# Minibinder design review: a Trichomonascaceae single-stranded DNA-binding protein

The target is a single-stranded DNA-binding protein from Trichomonascaceae.

Target sequence: MLKTFARSFSSTSKRADLAKFTAIGRIGSDIEISTSKNNVQYVRYPLAVQTTKSETSWFNITVFDERAIDFMSQYLNRGSTVYVEADASMSNYTSTAGENRHSLQLVQSTISPIIYRNKREDVEGEANAEA

Starting binder: QAAAFLPAASFNYGPGGQLMYLIARAYRQLRDPADRRRALRVLERMVERRRREMSPEEFRRFRRDMQRAFRALRRAYGDRALAPFLAVMRRLNQ

Computed backbone of the complex, before any changes:
């Protein structure tokens, strides 16, 4: 089993499959840490991306990386503009009504702030940095 | 004008081209010089990260795709509009 996966993963010349989400957008909620039923901490936040002149698309981003969670909790707020990379996949499930549903799953791999936005921290000289 | 929208031709440029295109579009819409500097720093940091994470062959392709995107953006928007990116592109080639 392990050798089979190792050979599959030596596919640097295989460029058939790549599902990455890349965007610059605004964080749409306060950053709150949640706990899964497996006791794994995560953050799930909406990212607002203007996709046309008149339309904004909303993407739900999930963060498991502890360093990213710590950074986001301390320094990023609703309205911050960020560059985000995420691994994209589709989760398929059957709704309570029996309908097949498809949900885009976006697991953050990178975040880099461009605009820090915090109305409480708009006072200079008071960089007592409660986020 | 979609500040962070993925361009219709993103597959023509690959991941390196997509990064270049996304940052350049955001930069053109930003007005605050500090925000503009941070956008350029994001580009620098992502390139540096890719150099460390990719094989030499993968990084050469990534770099080539970024260069293609940069040239296309200069043709579309003019040399002056893309002048802020010249330092990053020179470091990319080192």
């Amino acid at each position: 089993m392990l050798k089979t996966f190792a050979r599959s993963f030596s596919s640097t010349s295989k460029r058939a499959d790549l599902a990455k989400f890349t965007a610059i957008g605004r964080i749409g909620s306060d950053i709150e840490i949640s706990t899964s039923k497996n006791n794994v901490q995560y953050v799930r936040y909406p990212l607002a991306v203007q996709t046309t002149k008149s339309e904004t698309s909303w993407f739900n981003i999930t963060v498991f990386d502890e360093r990213a969670i710590d950074f986001m909790s301390q320094y990023l707020n609703r309205g911050s503009t960020v560059y985000v990379e995420a691994d994209a996949s589709m989760s398929n499930y059957t709704s309570t009504a029996g309908e097949n549903r498809h949900s885009l799953q976006l697991v953050q791999s990178t975040i880099s702030p461009i605009i820090y936005r915090n109305k409480r921290e708009d006072v200079e000289g008071e960089a007592n940095a409660e986020a | 004008q979609a500040a962070a929208f993925l361009p219709a031709a993103s597959f023509n440029y690959g991941p390196g081209g997509q990064l270049m295109y996304l940052i350049a579009r955001a930069y053109r819409q930003l007005r605050d010089p500090a925000d503009r500097r941070r956008a350029l720093r994001v580009l620098e940091r992502m390139v540096e990260r890719r150099r460390r994470e990719m094989s030499p062959e993968e990084f050469r392709r990534f770099r080539r795709d970024m260069q293609r995107a940069f040239r296309a953006l200069r043709r579309a928007y003019g040399d002056r509009a893309l002048a802020p990116f010249l330092a990053v592109m020179r470091r990319l080639n080192q």

All structures here are modelled, and each outcome comes from comparing predicted interfaces, not from measurement.

## Helix 1 and the strands bearing target Ile24 and Tyr83

The first variant makes the replacement I23F in binder helix 1, where Ile23 only grazes target Ile24 and Tyr83. Predicted binding is stronger, and this becomes the current lead. Phe23 rests against both residues, and binder Ala39 gains contact with target Ile114. The larger ring probably reaches nonpolar surface that isoleucine leaves uncovered.

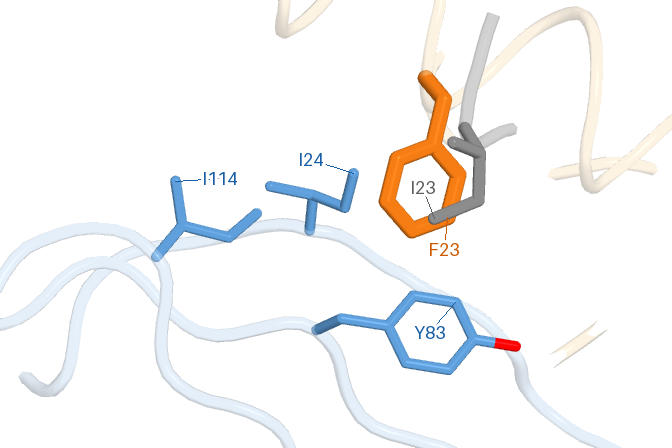
I23F, with the old side chain in gray, the new one in orange, and target Ile24, Tyr83 and Ile114 in blue. Dashes in these pictures mark polar contacts in a single prediction; only those that persist from model to model count as bonds in the text.

F23V changes that same ring, while R50A in helix 2 replaces an arginine paired with target Glu85. The calculation strongly disfavors this variant and finds no reliable placement for it. Lost nonpolar coverage, the missing salt bridge or both could be responsible.

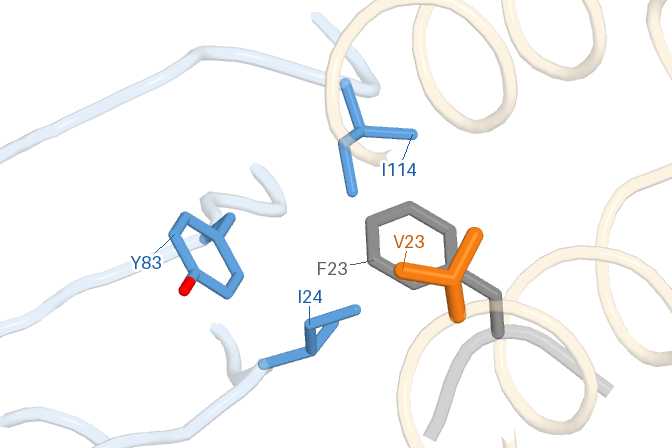
F23V beside target Ile24, Tyr83 and Ile114.

Next come F5M, at a loop residue lying against target Thr52 and Lys53, and L22G, at a helix 1 residue covering target Thr22, Ala23 and Ile24. The pair is predicted to bind far worse, with no dependable bound structure. Glycine removes the side chain and may loosen the helix, though losing the loop's aromatic ring could also matter.

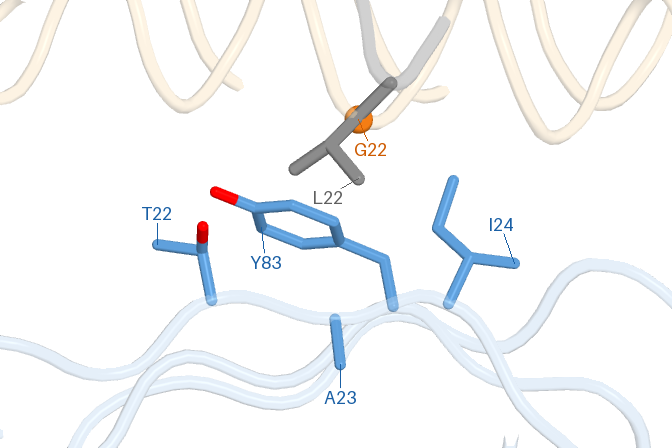
L22G near target Thr22, Ala23 and Ile24.

## The flanks at target Ile115 and Glu85

L30M alters a loop leucine touching target Ile114 and Ile115. With it, R49H replaces a helix 2 arginine that forms a salt bridge with target Glu85 and a hydrogen bond to Thr110. Predicted binding is weaker. The binder shifts, Met30 keeps only target Ile115, and His49 has no stable partner. Histidine is shorter than arginine and mostly neutral, which may contribute, but the two effects cannot be separated.

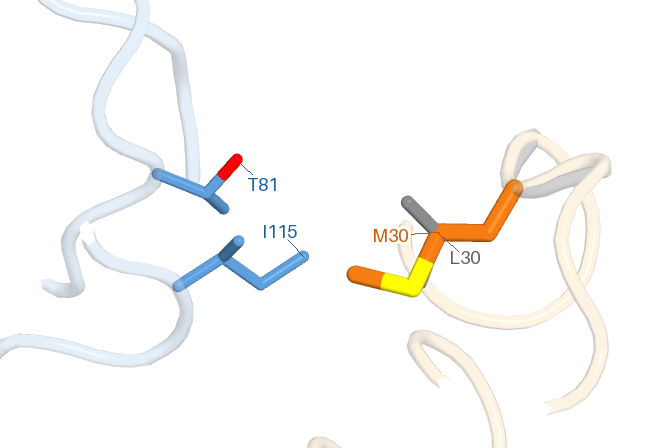
L30M with target Thr81 and Ile115.

A8Y changes a loop alanine that brushes target Thr51, and M46R a helix 2 methionine lying on target Tyr83 and Thr110. This variant is disfavored by the calculation. Tyr8 makes no lasting contact. Arg46 stays on target Tyr83 and pairs with Glu85, while binder Arg49 loses both polar links. The new charge seems to compete for a partner already in use.

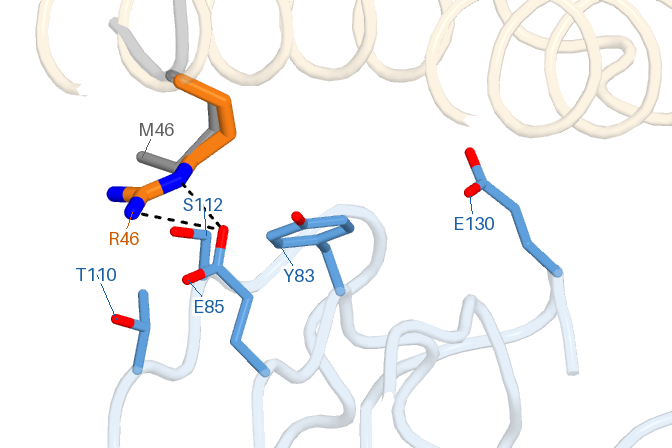
M46R among target Tyr83, Glu85 and Thr110.

## The strand face around target Thr22 and Tyr83

L22F replaces the leucine over target Thr22, Ala23 and Ile24, and D35E lengthens a helix 2 aspartate resting on target Ile115. Predicted binding is much weaker, and the binder's position becomes uncertain. A rigid ring may fit poorly in the leucine's space, although neither replacement is tested alone.

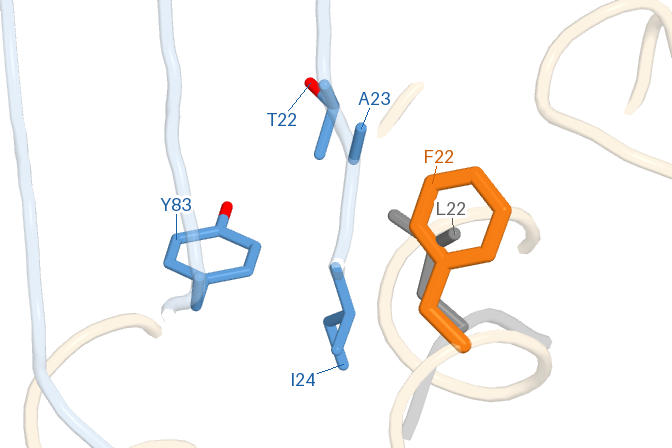
L22F facing target Thr22, Ala23 and Ile24.

F23M puts a flexible chain in place of the ring on target Ile24 and Tyr83. It is predicted to bind far worse than the current lead. Met23 merely skims those residues and target Ile114, which also loses its contact with binder Ala39. Hydrophobicity alone appears insufficient here without the ring's broad, flat shape.

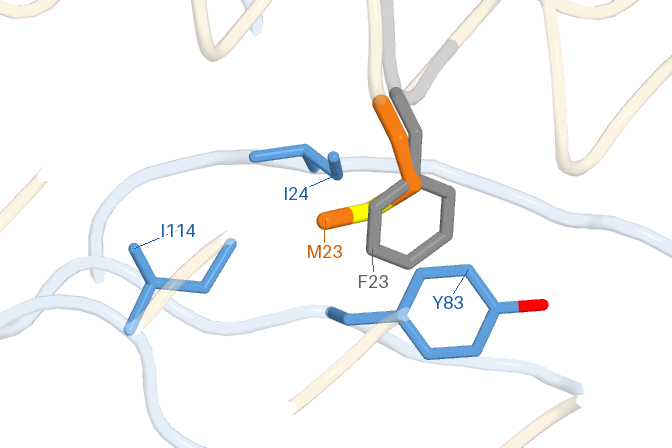
F23M alongside target Ile24, Tyr83 and Ile114.

Q18R changes a helix 1 glutamine in faint contact with target Thr22, while M46V shortens the methionine on target Tyr83 and Thr110. The calculation favors the pair, and both join Phe23 in the current lead. Arg18 hydrogen-bonds to target Thr22, including its backbone. Val46 retains target Tyr83, though binder Arg49 loses its hydrogen bond to target Thr110. Arginine's reach plausibly helps, but the compact valine may share the credit.

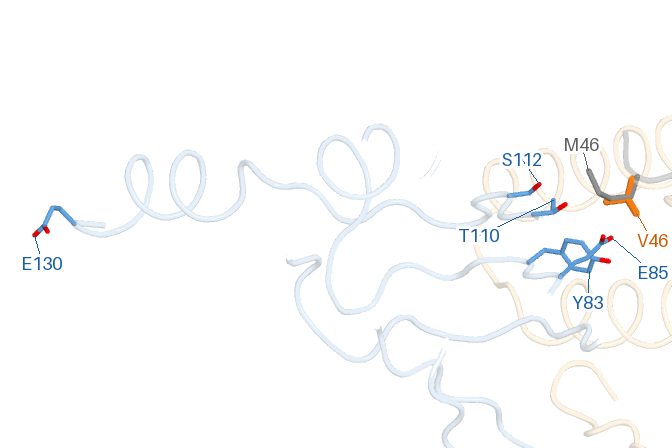
M46V near target Tyr83, Glu85 and Thr110.

L19V trims a helix 1 leucine on target Tyr83, and R49K replaces the arginine that pairs with target Glu85 and leans on Thr110. Predicted binding is essentially unchanged, so the current lead stays. Val19 hardly reaches target Tyr83, and binder Val42 loses it. Lys49 trades the salt bridge for a hydrogen bond to target Thr110, suggesting that this bridge is dispensable.

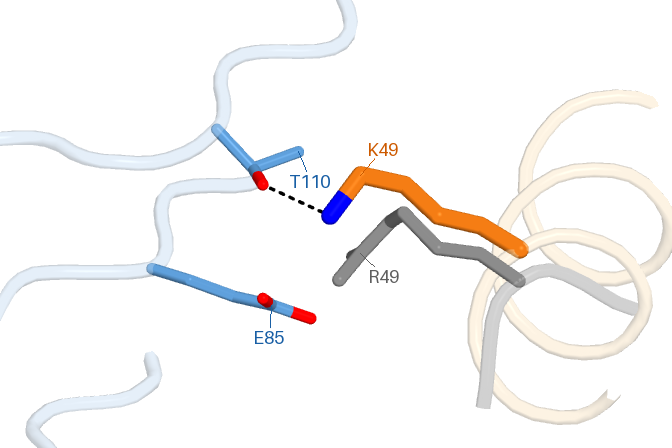
R49K with target Glu85 and Thr110.

## Both helices over target Ile24 and Ile114

A26L enlarges a helix 1 alanine that sits on target Ile24. The variant is strongly disfavored by the calculation. Leu26 reaches target Ile24 and Ile114, but binder Ala39 loses target Ile114, and binder Phe5 loses target Gln50 and Lys53. With these neighbors, the added bulk may disturb how the rest of the binder sits.

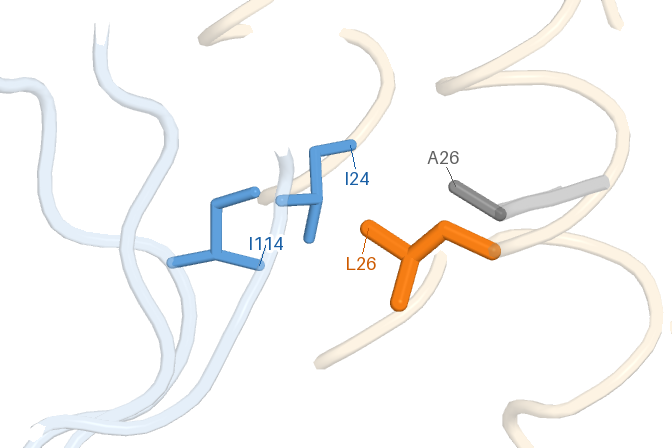
A26L beside target Ile24 and Ile114.

L22N puts a polar amide where leucine covers target Thr22 and Ile24. Predicted binding is far weaker. Asn22 keeps only target Ile24, binder Arg18 loses its bond to the target backbone, and binder Val42 leaves target Tyr83. A new salt bridge from binder Arg38 to target Asp122 does not compensate. Leucine probably both covers the strand and steadies nearby contacts.

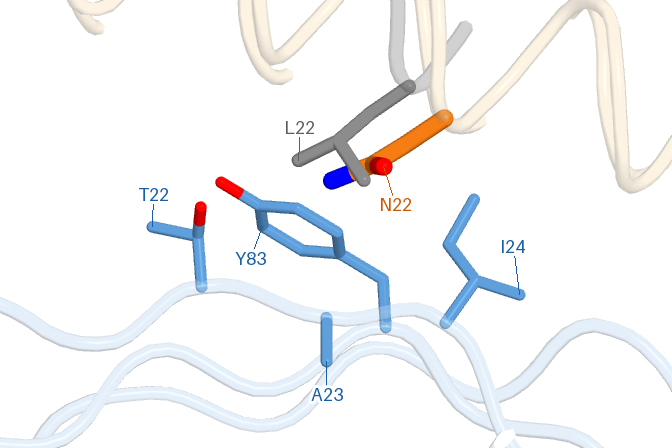
L22N against target Thr22, Ala23 and Ile24.

F23T replaces the ring on target Ile24 and Tyr83, together with V42K at a helix 2 valine touching target Tyr83 and Ser112. This variant is predicted to bind much worse and cannot be placed with confidence. Threonine offers little nonpolar surface, and lysine may bury an unpaired charge, so either could be at fault.

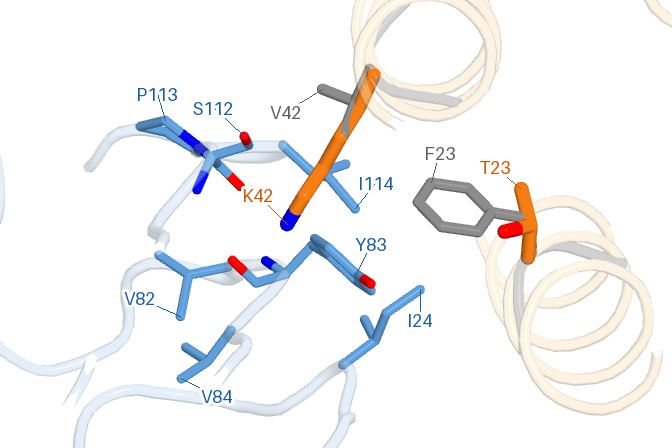
V42K and F23T around target Ile24, Tyr83, Ser112 and Ile114.

A26G removes the methyl group on target Ile24, while R49Q neutralizes the residue next to target Glu85 and Thr110. The calculation heavily disfavors the pair, and no convincing complex emerges. Since an earlier variant tolerates losing the Arg49 salt bridge, a helix weakened by glycine is a reasonable suspect, though position 49 may still need its charge.

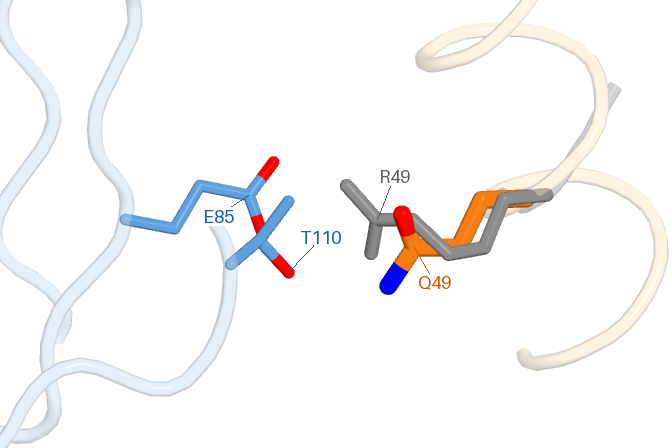
R49Q near target Glu85 and Thr110.

## Helix 2 and the target strand at Ile114 and Ile115

D35E returns at the aspartate on target Ile115, now with R38F. Binder Arg38 hydrogen-bonds to the backbone of target Ile114 and lies against Ile114 and Tyr116. Predicted binding is weaker. Glu35 retains its contact, but Phe38 only grazes target Ile114, and binder Ala39 and Val42 lose their packing. A ring cannot supply arginine's hydrogen bond or flexible reach, which makes R38F the likelier cause.

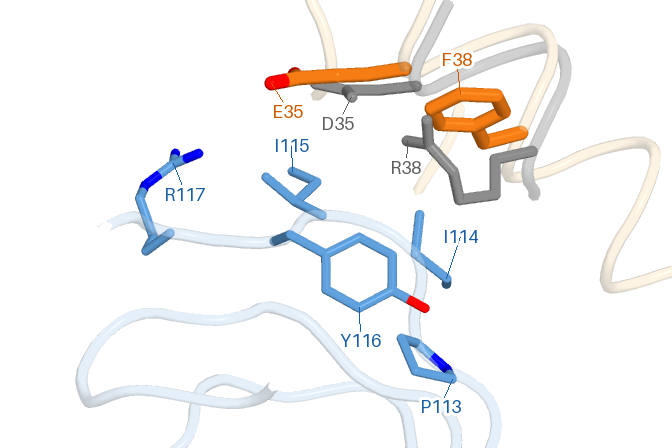
R38F and D35E along target Ile114, Ile115 and Tyr116.

A8K alters a loop alanine that now has no consistent target contact, and A39R the helix 2 alanine against target Ile114. The result is predicted to bind far worse, with its placement unresolved. A long, charged side chain probably suits the nonpolar space at position 39 poorly, although a role for Lys8 cannot be excluded.

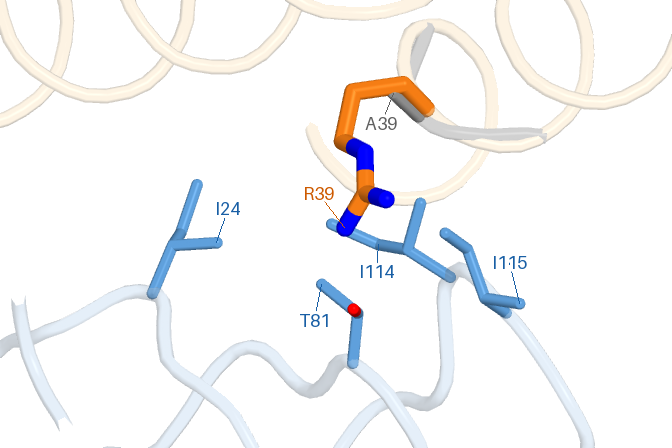
A39R among target Ile24, Thr81, Ile114 and Ile115.

A26L and A39V together enlarge the alanines on target Ile24 and Ile114, respectively. This variant is predicted to bind better, and both replacements enter the current lead. Leu26 spans target Ile24, Thr81 and Ile114, while Val39 touches Ile114 only lightly. Binder Phe23 and Val42 gain target Ile114, and target Tyr83 gains binder Leu22 but loses Val42. Binder Arg38 gives up its backbone hydrogen bond and its contact with target Tyr116.

A26L alone is strongly disfavored in the same background, so adding A39V reverses the outcome. Valine's slight target contact does not explain this. It may adjust how the helices sit together so that Leu26 fits, but A39V is never tested by itself.

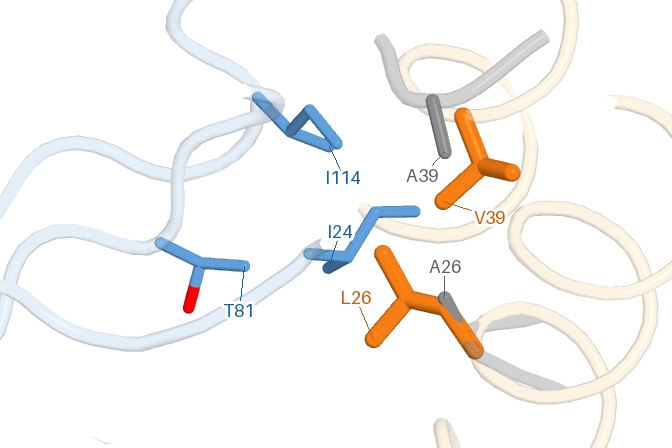
A26L and A39V with target Ile24, Thr81 and Ile114.

## The whole interface

The best design overall carries Q18R, I23F, A26L, A39V and M46V, and is predicted to bind far better than the starting binder.

Final binder: QAAAFLPAASFNYGPGGRLMYLFARLYRQLRDPADRRRVLRVLERVVERRRREMSPEEFRRFRRDMQRAFRALRRAYGDRALAPFLAVMRRLNQ

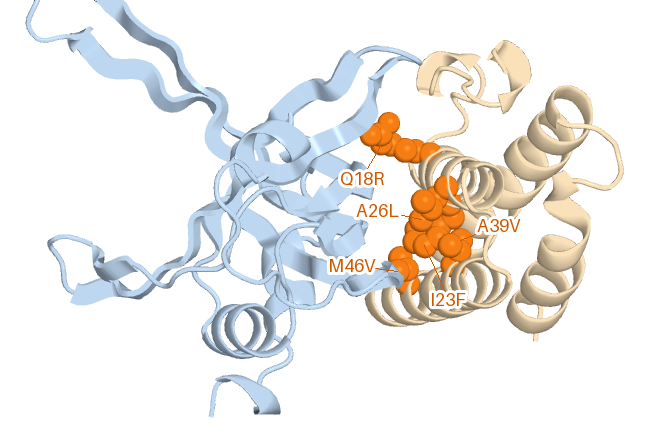
The final complex, with the target in pale blue, the binder in pale orange, and side chains that differ from the start as orange spheres.

The predictions favor a closely fitted nonpolar core over target Ile24, Tyr83 and Ile114. On the binder, the clearest preferences are phenylalanine at 23 and leucine at 22, with leucine at 26 favored only alongside valine at 39. Valines at 42 and 46 complete the core, though their individual contributions are untested.

Around it, the favored model has binder Arg18 bonding to target Thr22, binder Arg25 to the backbone of target Gln50, and binder Arg49 and Arg50 pairing with target Glu85. Lysine appears acceptable at 49. Binder Phe5 covers target Gln50 through Lys53, binder Arg38 rests on target Ile114, and binder Leu30 and Asp35 meet target Ile115.

The calculations argue against smaller or more flexible residues at 23 and a polar one at 22. Paired replacements also caution, less conclusively, against glycine in helix 1, phenylalanine at 22 or 38, and positive charge at 39, 42 or 46. Side chains that share a target patch are worth varying together, since bulk that is disfavored alone can be favored with a suitable neighbor.